# Designing a minibinder against a CYTH domain-containing protein

The target is a CYTH domain-containing protein.

Target sequence: MAQEIERKFLVVDDSYKQEAYSQSRIVQGYICSARGRTVRVRIRGDKGYLTIKGASNASGMSRYEWEKEISLQEAEELMKLCEPGVIDKTRYLVKSGKHTFEIDEFYGDNEGLVVAEVELKYEDESYEKPHFIGQEVTGDVRYYNSSLMKTPFCRWETL

Starting binder sequence: MTPEERRRKLFEYFARENPEERYLRLIGAMEKLEESVEDAKDSGELPPEDARAASNRIEIKLEIIESAYEEMEELARQ

Here is the predicted structure of the unmutated complex.
């Protein structure tokens, strides 16, 4: 599938950690990210991944996506070409009806941020929300990983 | 990051031990990236406009890599 359809949410508590059936640490950077189009390098475990995403649609819910596995060494070399800033997070997977929610807990300059996502087959597909799901932020570009690289969560308030 | 800042960082990276090995590893990874964009386009999973945009950005990075490595080589001859 070349097109990603998803909705994004904040969480109201950390119960997703007890409900998760899987978790993994993710480190990623962006070789380019402009006008919503991205070339992303991700390291997860002992493997690398290249992801290319097209622009989001008007609702912010869907965008074209392509991903391929690459070696860890290749990912490490490409990280040298990524823009400043690294997204460092743990992804928890929680089943909800026929869907899986991905809950990302961020670290470093994004410490304190938790964002949940659900991938859908079509934009108006119904789904069951786990109890920890809070305010919907679909289409709010501040929560995009590529945007967090440039404007991390720690800088959203003036200090 | 500006292209000039990127070029400076790459020059510093190449001006360390084993510069040719560092260059070849980086170029090899960039070749994998280029191949991946072409595969995505040819599979029909990525619209041609998005593939072209990605390829253009990759070419810009390649030009900076080559420029930085050539400068390191030129200075090494002095």
């Amino acid at each position: 599938m070349a097109q990603e359809i998803e909705r994004k949410f904040l969480v109201v508590d950390d119960s997703y950690k007890q409900e998760a059936y899987s978790q993994s640490r993710i480190v990623q950077g962006y070789i380019c990210s402009a006008r919503g189009r991205t070339v992303r390098v991700r390291i997860r475990g002992d493997k690398g991944y290249l992801t290319i995403k097209g622009a989001s649609n008007a609702s912010g819910m869907s965008r074209y996506e392509w991903e391929k596995e690459i070696s860890l060494q290749e990912a490490e070399e490409l990280m040298k070409l990524c823009e400043p800033g690294v997204i460092d997070k743990t992804r928890y997977l929680v089943k909800s009806g026929k869907h899986t929610f991905e809950i990302d807990e961020f670290y470093g300059d994004n410490e304190g941020l938790v964002v949940a996502e659900v991938e859908l087959k079509y934009e108006d597909e119904s789904y069951e929300k786990p109890h920890f799901i809070g305010q919907e932020v679909t289409g709010d570009v501040r929560y995009y990983n590529s945007s967090l690289m440039k404007t991390p969560f720690c800088r959203w308030e003036t200090l | 990051m500006t292209p000039e800042e990127r070029r400076r960082k790459l020059f510093e990276y190449f001006a360390r031990e084993n510069p040719e090995e560092r260059y070849l590893r980086l170029i090899g990874a960039m070749e994998k990236l280029e191949e991946s964009v072409e595969d995505a386009k040819d599979s029909g999973e990525l619209p041609p406009e998005d593939a072209r945009a990605a390829s253009n950005r990759i070419e810009i990075k390649l030009e900076i890599i080559e420029s930085a490595y050539e400068e390191m080589e030129e200075l090494a001859r002095q």

All structures here are computed rather than measured, so read every effect on binding as a prediction.

## 1. A29W

Problem: What happens when A29W puts tryptophan in the binder's second helix?

Solution: The replacement is predicted to be severely damaging. Ala29 rests against target Glu77 and Leu78, whereas the mutant cannot be placed reliably on the target. The large ring may be hard to accommodate in this version of the binder. The starting design remains the incumbent.

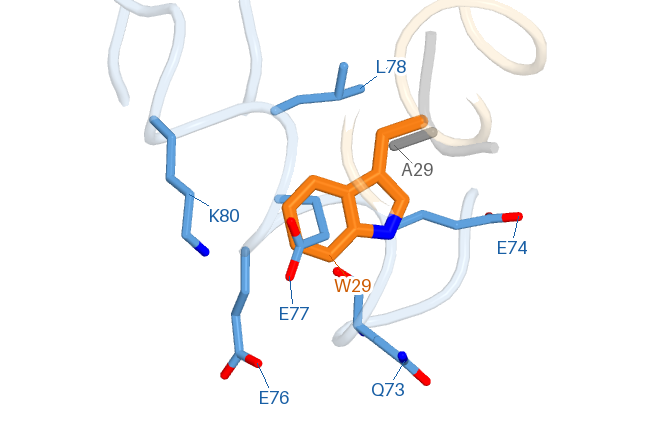
A29W is overlaid on the earlier pose near target Glu74, Glu77 and Leu78, with the old side chain gray, the new one orange and target residues blue. Here and below, any dashes link polar atoms that lie close in one sampled model; the text counts only contacts that most of the models share.

## 2. P47W

Problem: How does P47W, in the loop between the binder's second and third helices, fare?

Solution: It is predicted to be neutral, and the incumbent stays. Proline and tryptophan both lie against target Tyr64, so the larger ring finds no additional partner.

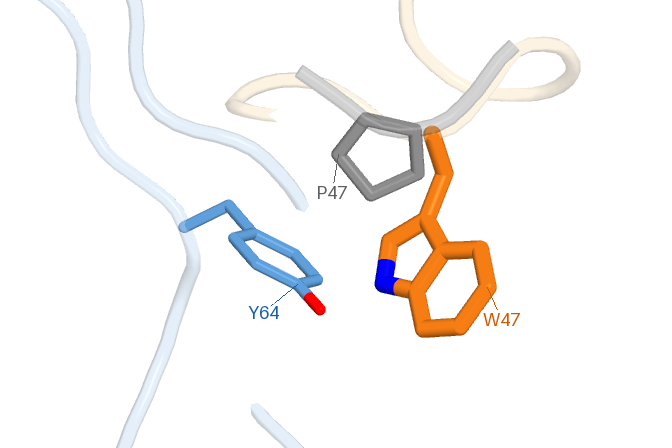
P47W is shown beside target Tyr64.

## 3. A40L

Problem: What does A40L do in the binder's second helix?

Solution: This mutant underperforms badly in silico and is dropped. Ala40 sits against target Trp66, and with leucine no dependable binding arrangement emerges. The spot probably has room for only a small side chain.

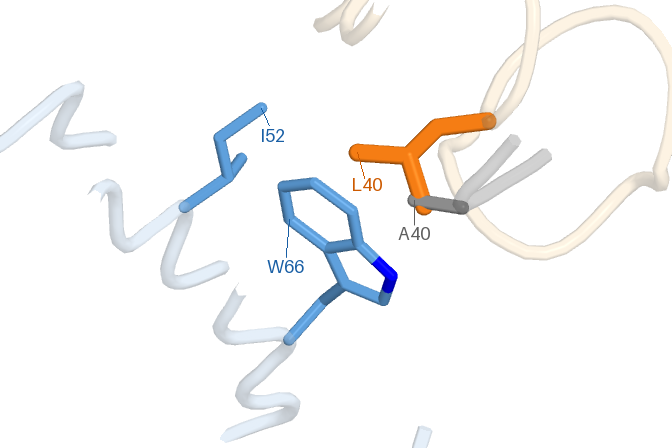
A40L appears with target Ile52 and Trp66.

## 4. L33S

Problem: What follows when L33S makes a second-helix position small and polar?

Solution: The predicted effect is strongly deleterious, so leucine stays. Binder Leu33 meets target Leu50 and Leu78, while the mutant's placement is uncertain. Serine presumably cannot cover this hydrophobic patch.

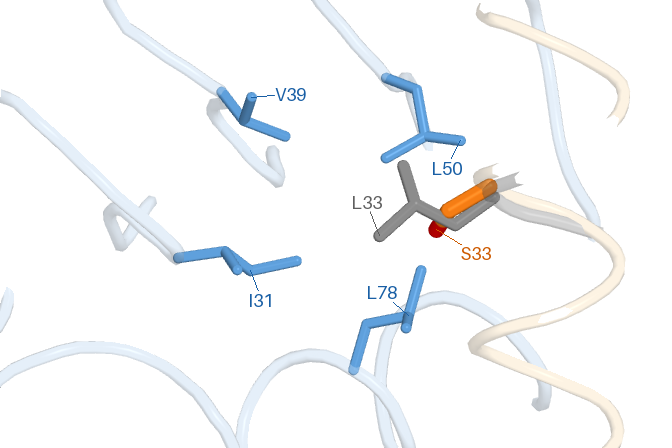
L33S is overlaid on the earlier pose among target Ile31, Val39, Leu50 and Leu78.

## 5. R6L

Problem: R6L removes a charge from the binder's first helix. What is the result?

Solution: The replacement is predicted to be beneficial, and this mutant becomes the incumbent. Arg6 touches target Leu81, forms a salt bridge with target Glu83 and hydrogen-bonds to the target backbone from Lys80 to Cys82. Leu6 keeps only the Leu81 contact, while binder Lys9 picks up a backbone hydrogen bond to target Lys80. A compact hydrophobic group may suit this spot because it avoids the cost of stripping water from a charge.

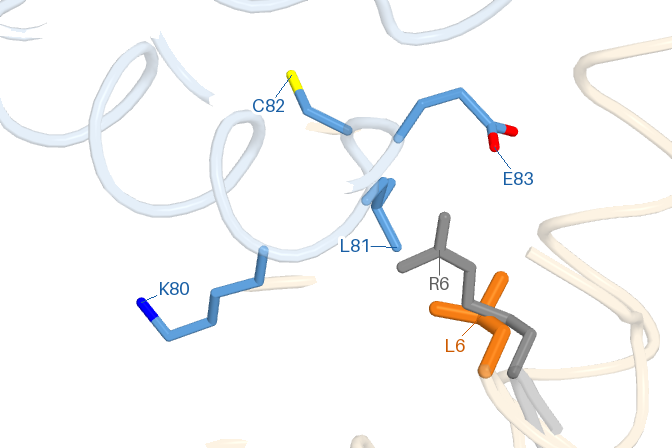
R6L is shown with target Lys80, Leu81, Cys82 and Glu83.

## 6. A53Y

Problem: How does A53Y, in the binder's third helix, compare with the incumbent?

Solution: The two are about level in silico, and alanine stays. Both side chains contact target Arg37, and tyrosine's extra bulk brings no evident benefit.

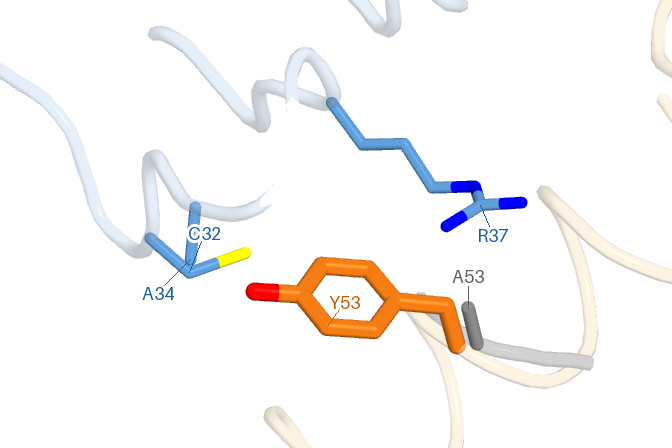
A53Y appears near target Cys32, Ala34 and Arg37.

## 7. L6Y

Problem: What does L6Y, an aromatic replacement in the first helix, do?

Solution: It is predicted to be deleterious, so Leu6 is retained. Tyrosine still touches target Leu81, but the binder shifts, losing hydrogen bonds from its Met1 backbone to target Glu83 and from its Tyr13 to target Glu77. The rigid ring may push the helix out of position.

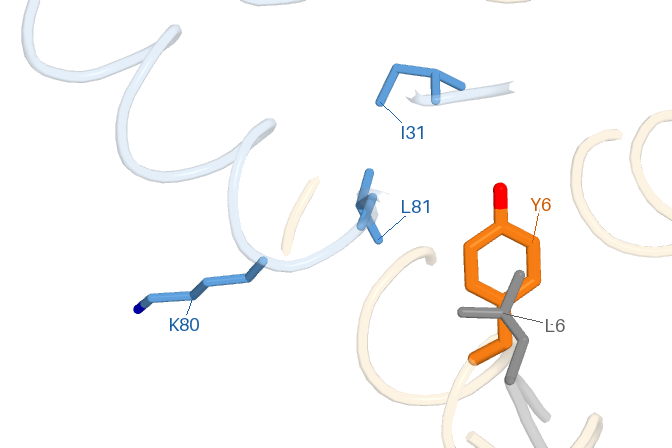
L6Y is shown with target Ile31, Lys80 and Leu81.

## 8. L33I+D50S

Problem: How does L33I+D50S, spanning the second and third helices, perform?

Solution: The pair underperforms in silico and is set aside. Ile33 preserves leucine's contacts with target Leu50 and Leu78. Ser50 merely grazes target Tyr64, giving up aspartate's salt bridge to target Arg37 and hydrogen bond to the backbone of target Ala55. Those losses are a plausible cause, but neither replacement is tested alone.

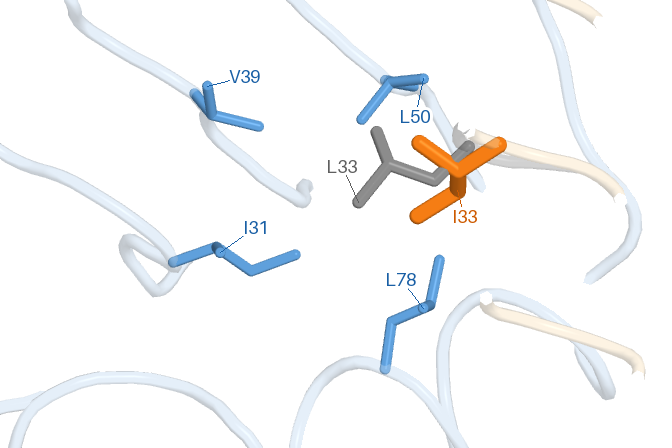
L33I appears among target Ile31, Val39, Leu50 and Leu78.

## 9. E45S

Problem: What is the effect of E45S, in the loop after the second helix?

Solution: It is predicted to be tolerated without gain, leaving the incumbent unchanged. Serine lies against target Trp66 as glutamate does, suggesting that the charge is dispensable.

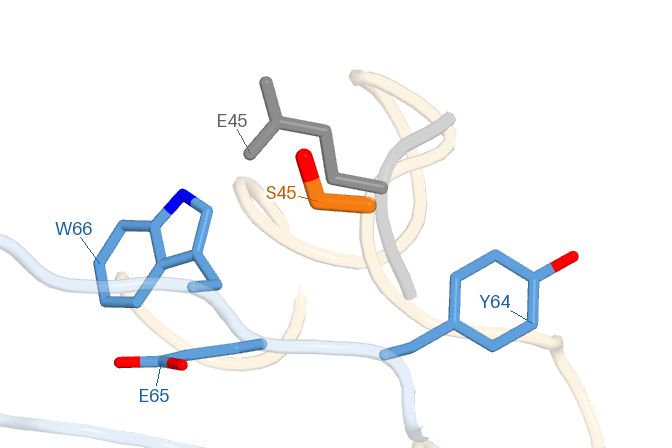
E45S is shown near target Tyr64, Glu65 and Trp66.

## 10. A54L

Problem: A54L enlarges a side chain on the third helix. How does the mutant fare?

Solution: It outperforms the incumbent in silico and takes its place, carrying R6L along. Ala54 only brushes target Val39, whereas Leu54 settles against both target Val39 and Arg37. Leucine appears to fill space that alanine leaves empty.

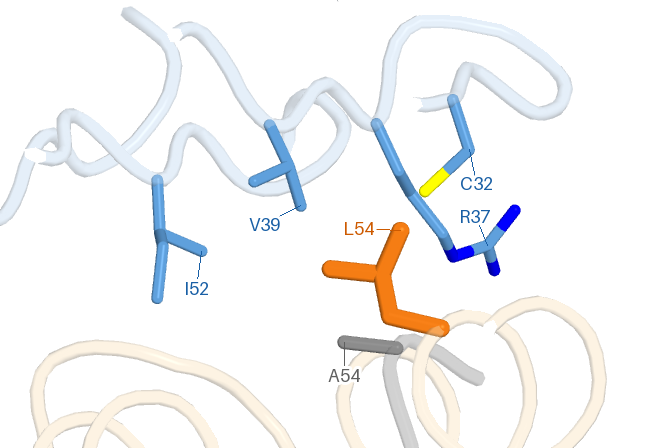
A54L appears with target Cys32, Arg37, Val39 and Ile52.

## 11. L33G+V37F

Problem: What happens when L33G+V37F redistributes bulk along the second helix?

Solution: The combination is predicted to be highly damaging and is discarded. In the incumbent, Leu33 contacts target Ile31, Leu50 and Leu78, and Val37 just reaches target Ile52. The mutant yields no trustworthy complex. Losing leucine echoes L33S, although glycine's flexibility or phenylalanine's bulk could also contribute.

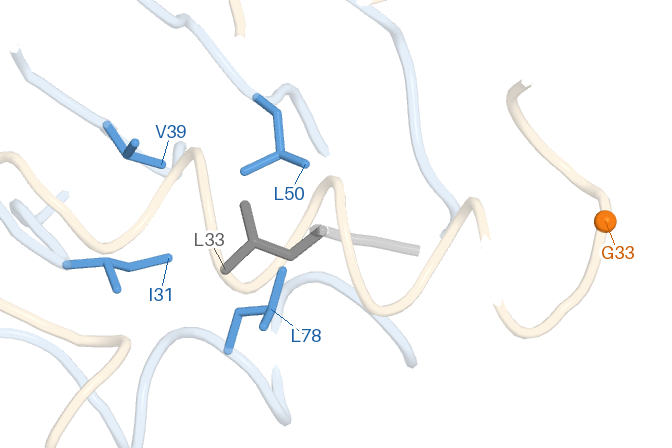
L33G is overlaid on the earlier pose beside target Ile31, Val39, Leu50 and Leu78.

## 12. L26I

Problem: How does L26I, a change of branching in the second helix, compare?

Solution: The prediction is neutral, and leucine stays. Leu26 touches target Glu77 and Leu81, while isoleucine keeps only the latter. That hydrophobic contact may be all the position needs.

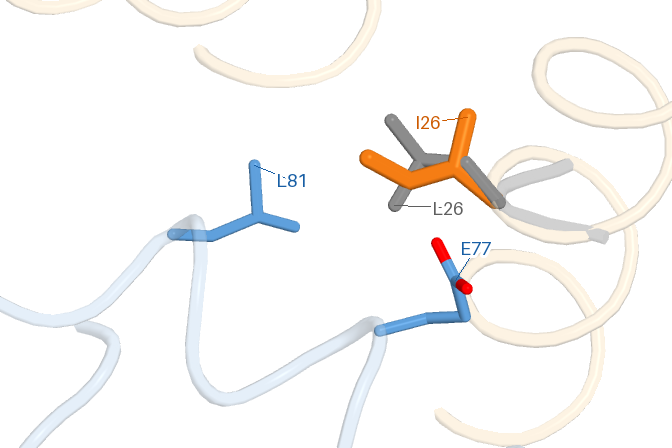
L26I is shown with target Glu77 and Leu81.

## 13. S36H

Problem: What does S36H do in the second helix?

Solution: It makes little difference in silico and is not adopted. Ser36 contacts target Trp66. Histidine also reaches target Leu50 and Lys68 and hydrogen-bonds to target Glu74. Meanwhile, the binder's first helix loses contacts with target Glu77, Lys80 and Leu81, which may cancel the gains.

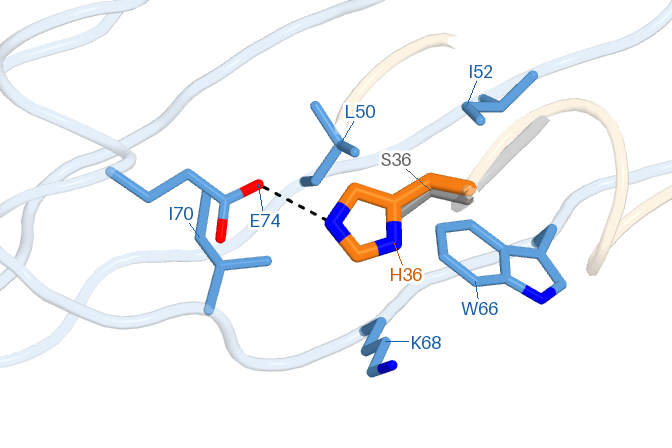
S36H appears among target Leu50, Trp66, Lys68 and Glu74.

## 14. A29W+A53V

Problem: What results from A29W+A53V, in the second and third helices?

Solution: The pair is predicted to be strongly advantageous, and both replacements join the incumbent. Ala29 touches target Glu74, Glu77 and Leu78. Trp29 spans target Leu50, Lys68, Ile70, Glu74 and Leu78, its broad ring reaching from the target's helix to its strands. Val53, like alanine, contacts target Arg37.

The wider coverage could explain the gain, but neither replacement is isolated in this background. A29W alone is predicted to be severely damaging in the starting design, so its effect seems to depend on R6L, A54L, A53V or some combination. The contacts do not reveal which.

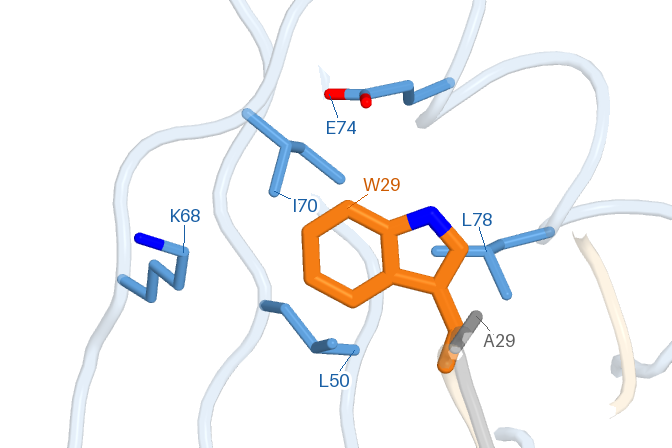
A29W is shown with target Leu50, Lys68, Ile70, Glu74 and Leu78, the old binder overlaid on the new pose.

## 15. M30Y+E45W

Problem: How does M30Y+E45W, adding rings to the second helix and the following loop, perform?

Solution: It underperforms by a wide margin in silico, and the incumbent stands. Met30 touches target Ile31 and Leu81, but tyrosine retains only Ile31. Trp45 lies against target Gln3 and Tyr64, losing Glu45's contact with target Ala2 and its backbone hydrogen bond to Gln3. Binder Lys9 and Tyr13 also lose their packing against target Lys80. Either ring might disturb the fit.

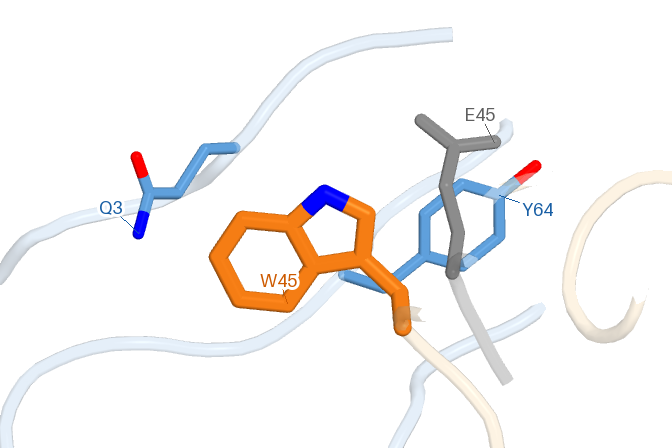
E45W appears with target Gln3 and Tyr64, the old binder overlaid on the new pose.

## 16. V53Y

Problem: What does V53Y do in the third helix?

Solution: It is predicted to be neutral, so valine stays. Tyrosine keeps valine's contact with target Arg37 and adds target Ala34 and Arg35, hydrogen-bonding to the latter. As with A53Y, the ring fits without helping, and the contacts do not explain why.

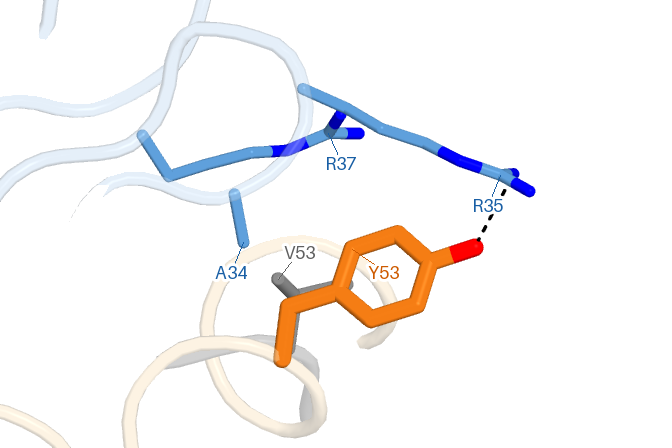
V53Y is shown beside target Ala34, Arg35 and Arg37.

## What this target wants from a binder

The best design of the series carries R6L+A29W+A53V+A54L. It far outperforms the start in silico, and its interface is modelled with confidence.

Final binder sequence: MTPEELRRKLFEYFARENPEERYLRLIGWMEKLEESVEDAKDSGELPPEDARVLSNRIEIKLEIIESAYEEMEELARQ

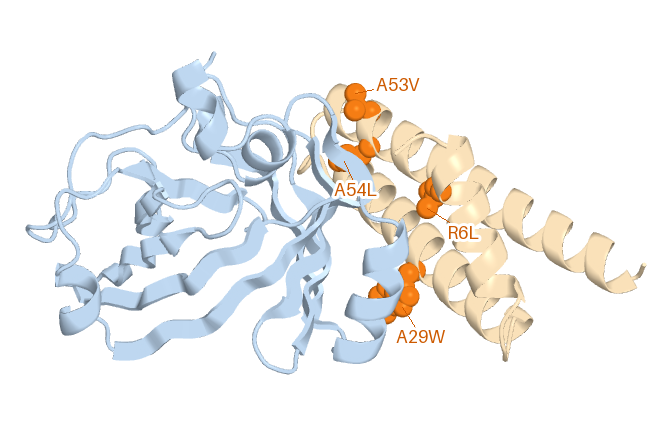
The whole complex shows the target in pale blue and the binder in pale orange, with side chains that differ from the start as orange spheres.

The predictions favor a hydrophobic center on the binder's second helix. Leu33 covers target Val39, Leu50, Ile52 and Trp66, and Trp29 bridges target helix and strands, though it is favored only alongside the other retained replacements. Binder Leu10, Leu26, Met30 and Ile65 surround target Leu81. Leucine is preferred over alanine at binder position 54, beside target Arg37, and over arginine or tyrosine at position 6.

Around this center, the favored design keeps complementary charges: binder Arg25 with target Glu77, binder Asp50 with target Arg37, and binder Lys61 with target Glu83. Binder positions 26, 36, 45, 47 and 53 tolerate the single replacements tried, with no predicted gain even when contacts are added.

The predictions argue against shrinking binder Leu33, placing leucine at position 40, and introducing L33I+D50S or M30Y+E45W. They favor added bulk only where it suits the rest of the binder, so a large side chain needs to be judged in the design that will carry it.